Designing a nanobody against a Thomasclavelia protein

The surface our nanobody covers is made of helices and their neighbouring loops, together with the very end of the target chain. It offers aromatic and other hydrophobic side chains, with lysines and acidic residues around them. It belongs to a SMODS-associated and fused to various effectors domain-containing protein from Thomasclavelia.

Here is the target: MKKVLKVELIKNRHIFKNVDIDGYIYDEIRNVRDLDYMKNKVKKSIDWLMERYEINDYMDLELNLYVTGLTVALIEAINFCNLYGVGLVLYHYDKVLDIYYRQDVYLDN

And here is the starting nanobody: QVQLQESGGGLVQPGGSLRLSCAASGFTISNRLMSWVRQAPGEGREWVSTIDAFEDKTYYADSVEGRFTIARDNVKNTLYLLMDSLKSDDTAVYYCARTRGRLRGWYPLYWGQGTQVTVSS

The two are predicted to dock like this:
């Protein structure tokens, strides 16, 4: 059975109402061209979350990822999940309706 | 079609060394999680070693750490297991696997037919 964590893509880009956030992937991204930084940060953040929540295998984790920003940073998170077998669901913010809506990600390594 | 073909097994004396090879076709092993697992007669499969896609970081079961080395050659698209200081307990069929999700353990997507290693006086 997968453990589901609710995770911000970028820390504190939004005030999340009525959602208990378990963690985040990125603090702040100053250089949008530094893809190596983003790749390494995704791994560090997911490894940290797995340790904190006592998750032993990447395949036992599903991220409900709340996305608020930068496309290149999101792509690196998707690439990691595909490579390591982390389950992934995206939640997007709709300003007009003030809601998050779900997008399933179909990963096939 | 994805295929993994192991070779390099054989009969060796205790304390000896062997190098196992795993030729991959149908995919490239660079940027993939690759593992060795083994199965002794009458036993289940046991995870041996994994090489991570990031920085080629390596992981080993306690029973082989310090004696075995996993490596890959991205040019030849080949995975290796270098086995030193072999013991009778290392006798098994060794399988190469493309895995997912586990760095310490085994979740195979694909594996080969195996190669026999026998450590005997």
């Amino acid at each position: 059975m997968k453990k589901v964590l609710k995770v911000e893509l970028i820390k504190n880009r939004h005030i999340f109402k009525n959602v208990d956030i378990d963690g985040y992937i990125y603090d702040e991204i100053r250089n949008v061209r530094d893809l190596d930084y983003m790749k390494n940060k995704v791994k560090k953040s997911i490894d940290w979350l797995m340790e904190r929540y006592e998750i032993n295998d990447y395949m036992d984790l599903e991220l409900n990822l709340y996305v608020t920003g930068l496309t290149v940073a999101l792509i690196e998170a998707i690439n990691f999940c595909n490579l390591y077998g982390v389950g992934l669901v995206l939640y997007h913010y709709d300003k007009v309706l003030d809601i998050y809506y779900r997008q399933d990600v179909y990963l096939d390594n | 079609q994805v295929q993994l073909q192991e070779s390099g097994g054989g009969l060796v004396q205790p304390g000896g060394s062997l190098r196992l090879s795993c030729a991959a076709s149908g995919f490239t092993i660079s940027n993939r999680l690759m593992s060795w697992v083994r199965q002794a007669p009458g036993e289940g499969r046991e995870w041996v070693s994994t090489i991570d896609a990031f920085e080629d970081k390596t992981y080993y079961a306690d029973s082989v750490e310090g004696r075995f080395t996993i490596a890959r050659d991205n040019v030849k698209n080949t995975l290796y297991l270098l086995m030193d200081s072999l013991k009778s307990d290392d006798t098994a069929v060794y399988y190469c696997a493309r895995t997912r999700g586990r760095l310490r353990g085994w979740y195979p997507l694909y594996w080969g037919q195996g190669t026999q290693v026998t450590v005997s006086s």

Every verdict on binding comes from a computed assessment of a predicted structure, and nothing is measured. Residues are numbered sequentially along each chain, without an antibody numbering scheme.

In the starting model, the binder's Leu33 in CDR1 and its Asp52 and Phe54 in CDR2 gather around target Tyr84. CDR3 runs past target Asp57, Tyr58 and Met59 and reaches the terminal Asn109. Each mutant is made from the best design so far, which we call the parent sequence, and is compared with it. Edited residues always belong to the binder.

1. We begin with Arg102→His in CDR3, where the arginine lies against target Asp57 and forms a salt bridge with it. The mutant is predicted to bind more weakly, so the arginine stays. The model cannot place this binder reliably, but a shorter, mostly neutral histidine is plausibly a poorer partner for aspartate.

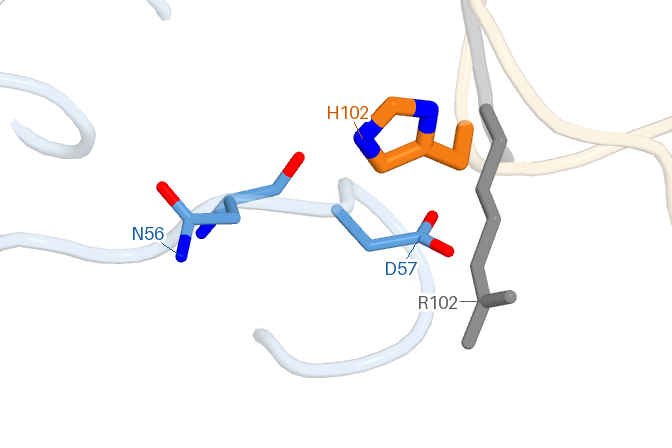
Arg102→His is shown with the old side chain in gray, the new one in orange, and target Asn56 and Asp57 in blue. Dashes in these pictures mark polar contacts in a single prediction; the description keeps to bonds found in a majority of the models.

2. Next come Arg32→Gln, Phe54→Glu and Leu103→Tyr. Arg32 grazes target Leu83 and Asn109, Phe54 rests on target Lys39, Lys43, Phe80 and Tyr84, and Leu103 in CDR3 meets target Tyr58. Predicted affinity falls, and we keep the parent sequence. No dependable pose emerges. Putting a carboxylate against aromatic rings may be costly, though we cannot separate the three edits.

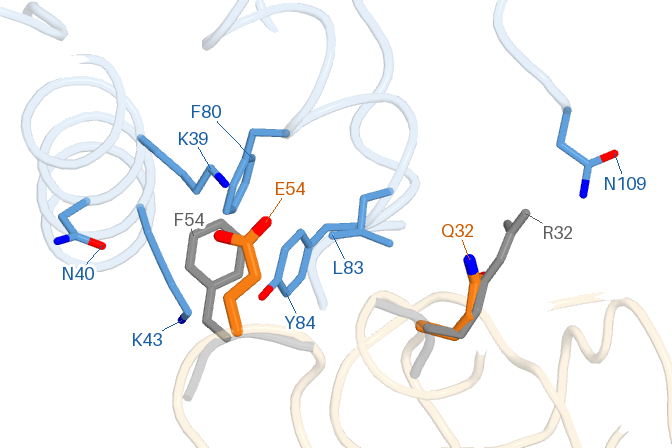
Phe54→Glu and Arg32→Gln appear with target residues including Lys39, Lys43, Phe80, Tyr84 and Asn109.

3. This mutant combines Arg32→Tyr, Ala53→Phe and Leu103→Tyr. Ala53 in CDR2 only brushes target Leu83 and Tyr84, while Arg32 and Leu103 have the contacts just described. Together the edits are expected to hurt, and none is kept. Three added rings may be hard to accommodate, but the placement is too uncertain to tell.

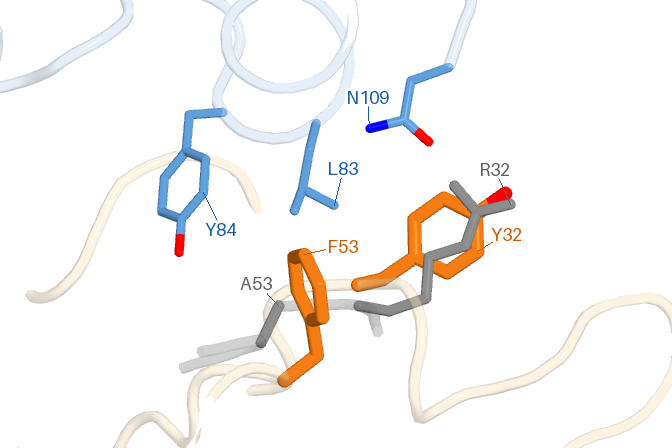
Ala53→Phe and Arg32→Tyr are overlaid on the parent pose beside target Leu83, Tyr84 and Asn109.

4. Now take Glu55→Phe in CDR2, where the glutamate has no lasting contact with the target. The modelled interface improves greatly, and this becomes the parent sequence. The new ring lies against target Lys39, Asn40 and Lys43, and the binder shifts. Its Arg32 gains a salt bridge to target Asp108, while Phe54 leaves target Lys43, reaches Asn79 and makes a backbone hydrogen bond to Lys39. Some CDR3 contacts are lost. You might expect glutamate to suit a pair of lysines, but lysine also has a long hydrocarbon stem, and covering those stems probably explains the gain.

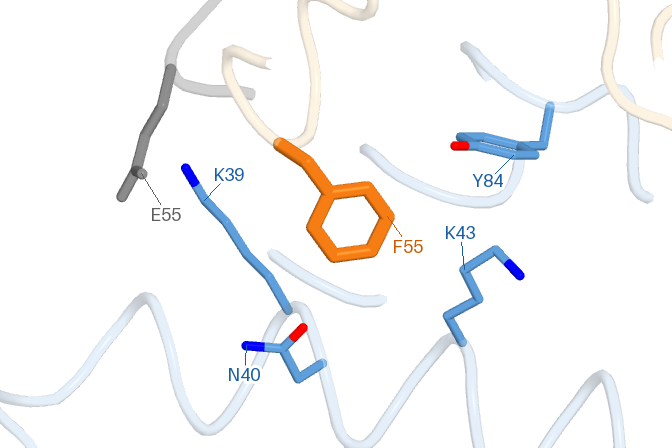
Glu55→Phe is drawn with target Lys39, Asn40, Lys43 and Tyr84, the old binder overlaid on the new pose.

5. Consider Phe54→Trp, Phe55→Met and Gly101→Lys. The two phenylalanines cover the target helices around Lys39 and Phe80, and Gly101 in CDR3 skims target Tyr58 and Tyr84. Predicted affinity falls sharply, so all three edits are dropped. Without a trustworthy pose, we can only suspect that reshaping the aromatic pair, or adding a long side chain where there was none, spoils the fit.

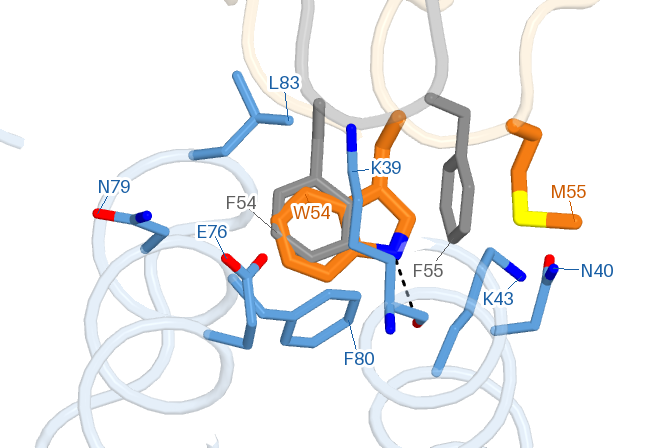
Phe54→Trp and Phe55→Met sit among target residues including Lys39, Lys43, Asn79 and Phe80.

6. Leu103→Gly removes a side chain that now rests on target Asp47, Glu51 and Asn56, at a position whose backbone hydrogen-bonds to that of Asn56. This mutant is predicted to bind much more weakly, and the parent sequence stands. The glycine merely grazes target Tyr58. Despite some gains elsewhere, salt bridges disappear from binder Arg98 to target Asp108 and from binder Arg104 to target Glu51. In this background, the leucine seems to help position CDR3.

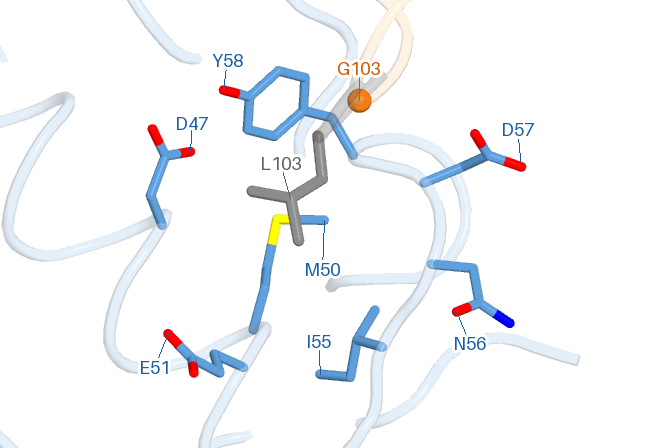
Leu103→Gly is shown with target residues including Asp47, Glu51, Asn56 and Tyr58.

7. With Phe55→Pro, we replace the ring lying on target Lys39, Asn40 and Lys43. The modelled interface deteriorates badly, so phenylalanine stays. Proline hardly reaches Lys43, and the binder moves. Gly101 gains backbone hydrogen bonds, but Arg32 loses its salt bridge and Phe54 its hydrogen bond. Proline probably offers too little surface here, and it may also distort the loop.

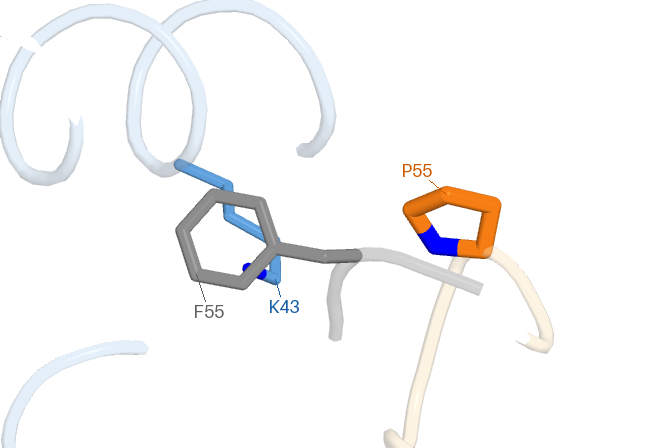
Phe55→Pro appears beside target Lys43, with the old binder overlaid on the new pose.

8. Here we have Leu33→Tyr, Ala53→Leu and Leu103→Asn. Leu33 leans on target Tyr84, Ala53 lightly touches target Leu83, and Leu103 lies on target Asp47, Glu51 and Asn56. The combination is predicted to diminish binding severely and is set aside. Crowding near Leu83 and Tyr84 is one possibility, but there is no reliable structure in which to check it.

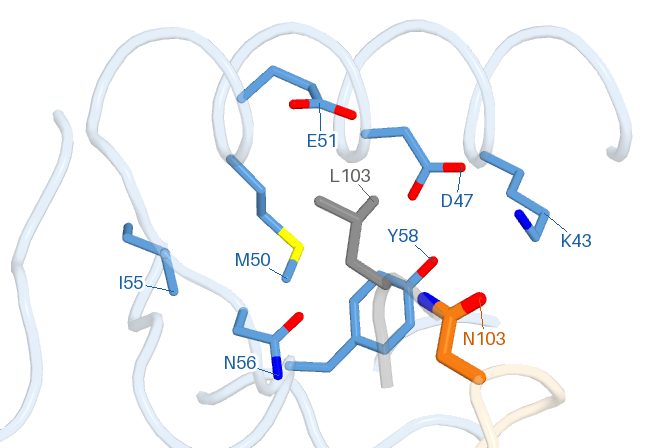
Leu103→Asn is overlaid on the parent pose near target residues including Asp47, Met50, Glu51 and Asn56.

9. We turn to Ile29→Val, Leu33→Met and Pro108→Ala. Leu33 contacts target Tyr84, whereas Ile29 in CDR1 and Pro108 in CDR3 have no steady partner on the target. Predicted affinity rises, and all three edits enter the parent sequence. Met33 still meets Tyr84, and the other two remain out of steady contact. Binder Phe54 adds target Leu83, and Arg104 gains a backbone hydrogen bond to target Asn56, although Arg98 loses its salt bridge. The loops may settle differently, but no single edit can take the credit.

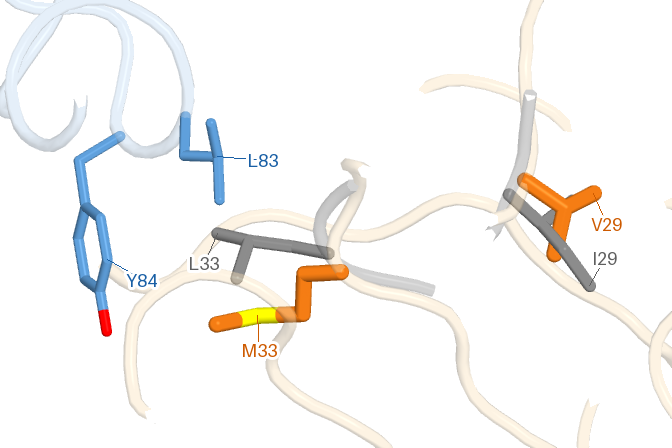
Leu33→Met and Ile29→Val are drawn with target Leu83 and Tyr84.

10. Phe54→Tyr adds a hydroxyl to the ring nestled among target Lys39, Asn79, Phe80, Leu83 and Tyr84. The edit is expected to hurt, and we do not keep it. Tyrosine retains that packing and hydrogen-bonds to the backbone of target Glu76, but the backbone bond to Lys39 goes. Binder Arg32 also stops packing against target Asp108, and Met33 against Tyr84. The new bond apparently fails to repay those losses.

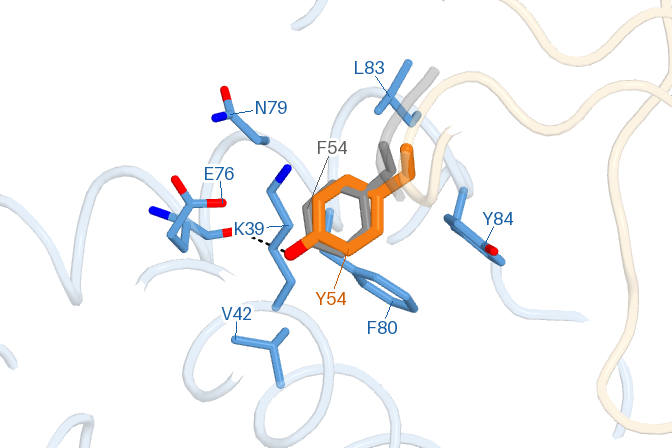
Phe54→Tyr is shown among target residues including Lys39, Glu76, Phe80 and Tyr84.

11. In Asp52→Leu, the residue being replaced hydrogen-bonds to target Tyr84. Predicted affinity falls steeply, and aspartate is retained. Leucine can lie against the tyrosine, but its side chain cannot make that bond. The pose shifts, and although new hydrogen bonds form elsewhere, binder Arg32 loses its hold on target Asp108. This suggests that the aspartate helps align the whole binder.

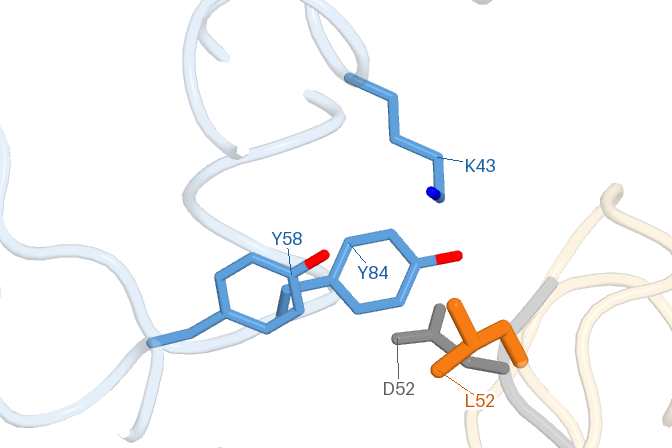
Asp52→Leu appears with target Lys43, Tyr58 and Tyr84, the old binder overlaid on the new pose.

12. We meet Leu103→Gly again, now alongside Val29, Met33 and Ala108. The leucine touches target Asp47, Met50, Glu51 and Asn56, with a backbone hydrogen bond to Asn56. This time the mutant is predicted to bind more tightly, and it becomes the parent sequence. Glycine makes no steady contact, and binder Arg32 and Phe54 give up some of theirs. However, Arg98 gains a salt bridge and a hydrogen bond to target Asp108, and Met33 reaches target Leu83. The same edit thus has opposite outcomes in two backgrounds. Perhaps the intervening edits let a more flexible CDR3 settle in a new way.

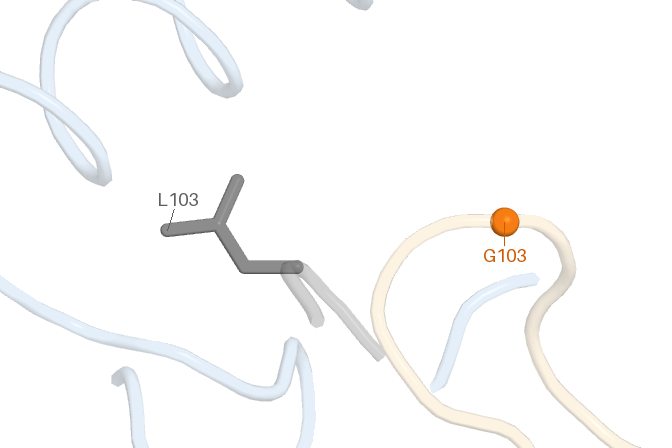
Leu103→Gly is shown with the old binder overlaid on the new pose and no target residue near enough to draw.

13. Phe54→Tyr also returns, with the phenylalanine now against target Lys39, Glu76, Asn79, Phe80 and Leu83. Predicted affinity is essentially unchanged, so the parent sequence stays. Tyrosine again bonds to the Glu76 backbone, and here it also preserves the bond to Lys39. The hydroxyl may gain only about as much as it pays for leaving water.

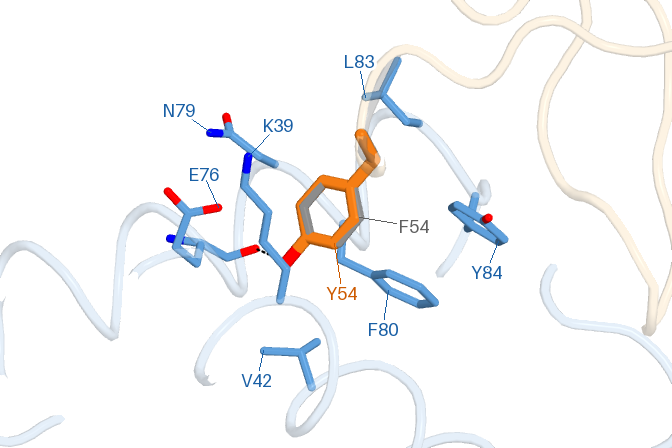
Phe54→Tyr is drawn with target residues including Lys39, Glu76, Asn79 and Leu83.

14. Next is Arg102→Tyr. The arginine now rests on target Tyr84, with its positive charge close to that of target Lys43. The modelled interface deteriorates, and arginine remains. Tyrosine keeps the Tyr84 contact and removes the like-charge pairing, but binder Arg104 loses its salt bridge to target Asp47 and its packing against Asp47 and Met50. The cost probably lies in that disturbance further along the loop.

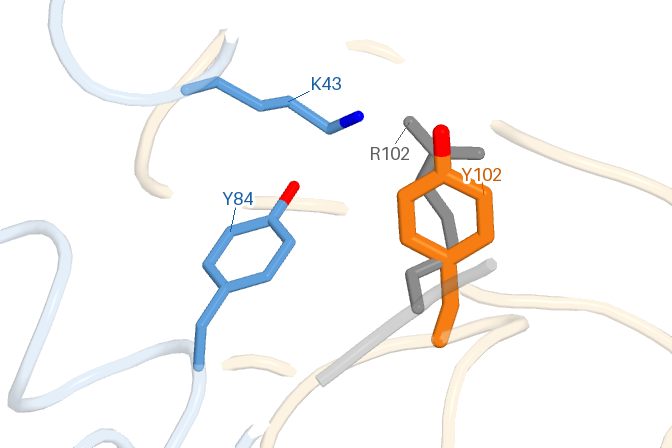
Arg102→Tyr appears beside target Lys43 and Tyr84.

15. Val29→Ile, Met33→Leu and Phe55→Glu restore three starting residues. Val29 has no steady target partner, Met33 touches target Leu83 and Tyr84, and Phe55 covers target Lys39, Asn40, Lys43 and Tyr84. The mutant is predicted to bind far more weakly and is discarded. Its pose is unresolved. Losing Phe55 is the likeliest cause, given the earlier single edits there, though this mutant does not isolate it.

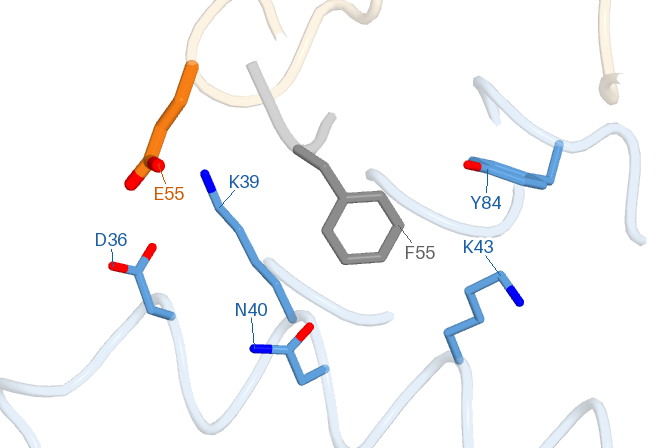
Phe55→Glu is overlaid on the parent pose with target Asp36, Lys39, Asn40, Lys43 and Tyr84.

16. A related set is Met33→Leu, Phe55→Glu and Ala108→Pro. Met33 and Phe55 have those same contacts, and Ala108 has no regular contact with the target. These edits are expected to hurt greatly, leaving the parent sequence in place. Again the model finds no convincing placement. The two edits shared with the previous mutant are the natural suspects.

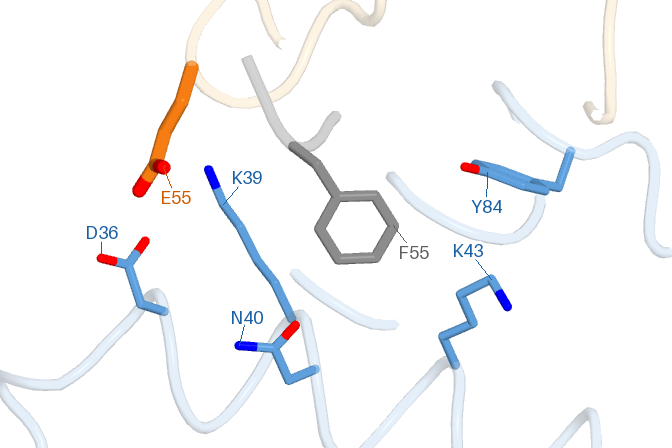
Target Asp36, Lys39, Asn40, Lys43 and Tyr84 are drawn with Phe55→Glu, overlaid on the parent pose.

17. Now consider Ala53→Gly, Arg100→Lys and Tyr110→Ser. Ala53 brushes target Leu83. In CDR3, Arg100 hydrogen-bonds to the backbones of target Asn82 and Asp108 and lies along Leu83, Gly85 and Leu107, while Tyr110 meets target Asn109. The set is predicted to diminish binding and is not carried forward. Glycine still brushes Leu83, and lysine keeps both backbone bonds and adds a bond to Asn82, but it no longer reaches Leu107. Serine loses Asn109, and binder Arg98 loses its bond to the Asp108 backbone. Smaller side chains may simply cover less of the target's tail.

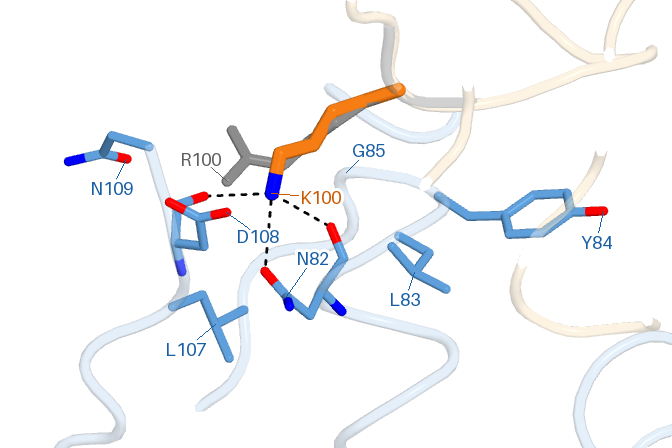
Arg100→Lys is shown with target residues including Asn82, Leu83, Gly85, Leu107 and Asp108.

The best design overall is mutant 12, which carries Ile29→Val, Leu33→Met, Glu55→Phe, Leu103→Gly and Pro108→Ala. It is predicted to bind far more tightly than the starting nanobody, and its interface is modelled with confidence.

Here is its sequence: QVQLQESGGGLVQPGGSLRLSCAASGFTVSNRMMSWVRQAPGEGREWVSTIDAFFDKTYYADSVEGRFTIARDNVKNTLYLLMDSLKSDDTAVYYCARTRGRGRGWYALYWGQGTQVTVSS

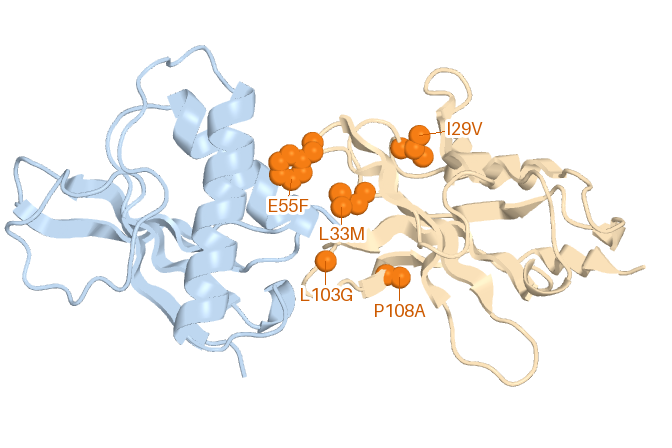
The whole final complex shows the target in pale blue and the binder in pale orange, with side chains that differ from the start as orange spheres.

So what does this target want from a binder? Above all, the predictions favor a pair of aromatic rings in CDR2. Phe55 covers target Lys39, Asn40, Lys43 and Tyr84, where glutamate and proline do far less well. Phe54 lies among target Lys39, Phe80 and Leu83, and adding a hydroxyl brings no predicted benefit. Beside them, the models favor a hydrogen-bonding aspartate at binder position 52 and a hydrophobic side chain such as methionine at position 33, both facing target Tyr84.

Around that core, the favored design uses arginines. Binder Arg32 and Arg98 pair with target Asp108, Arg104 pairs with target Asp47 and Glu51, and Arg100 bonds to the target backbone. At binder position 102, arginine is preferred to histidine and tyrosine in the backgrounds tried. Glycine at position 103 is favored only once Val29, Met33 and Ala108 are present, so it should not be copied on its own.

The predictions argue against removing the ring at position 55 or trading the polar contact at position 52 for hydrophobic packing. More tentatively, since the evidence comes from combined edits, they discourage bulk at position 53. They also caution against judging an edit by its own contacts alone, because an added hydrogen bond or a relieved charge clash can come with losses elsewhere in the interface.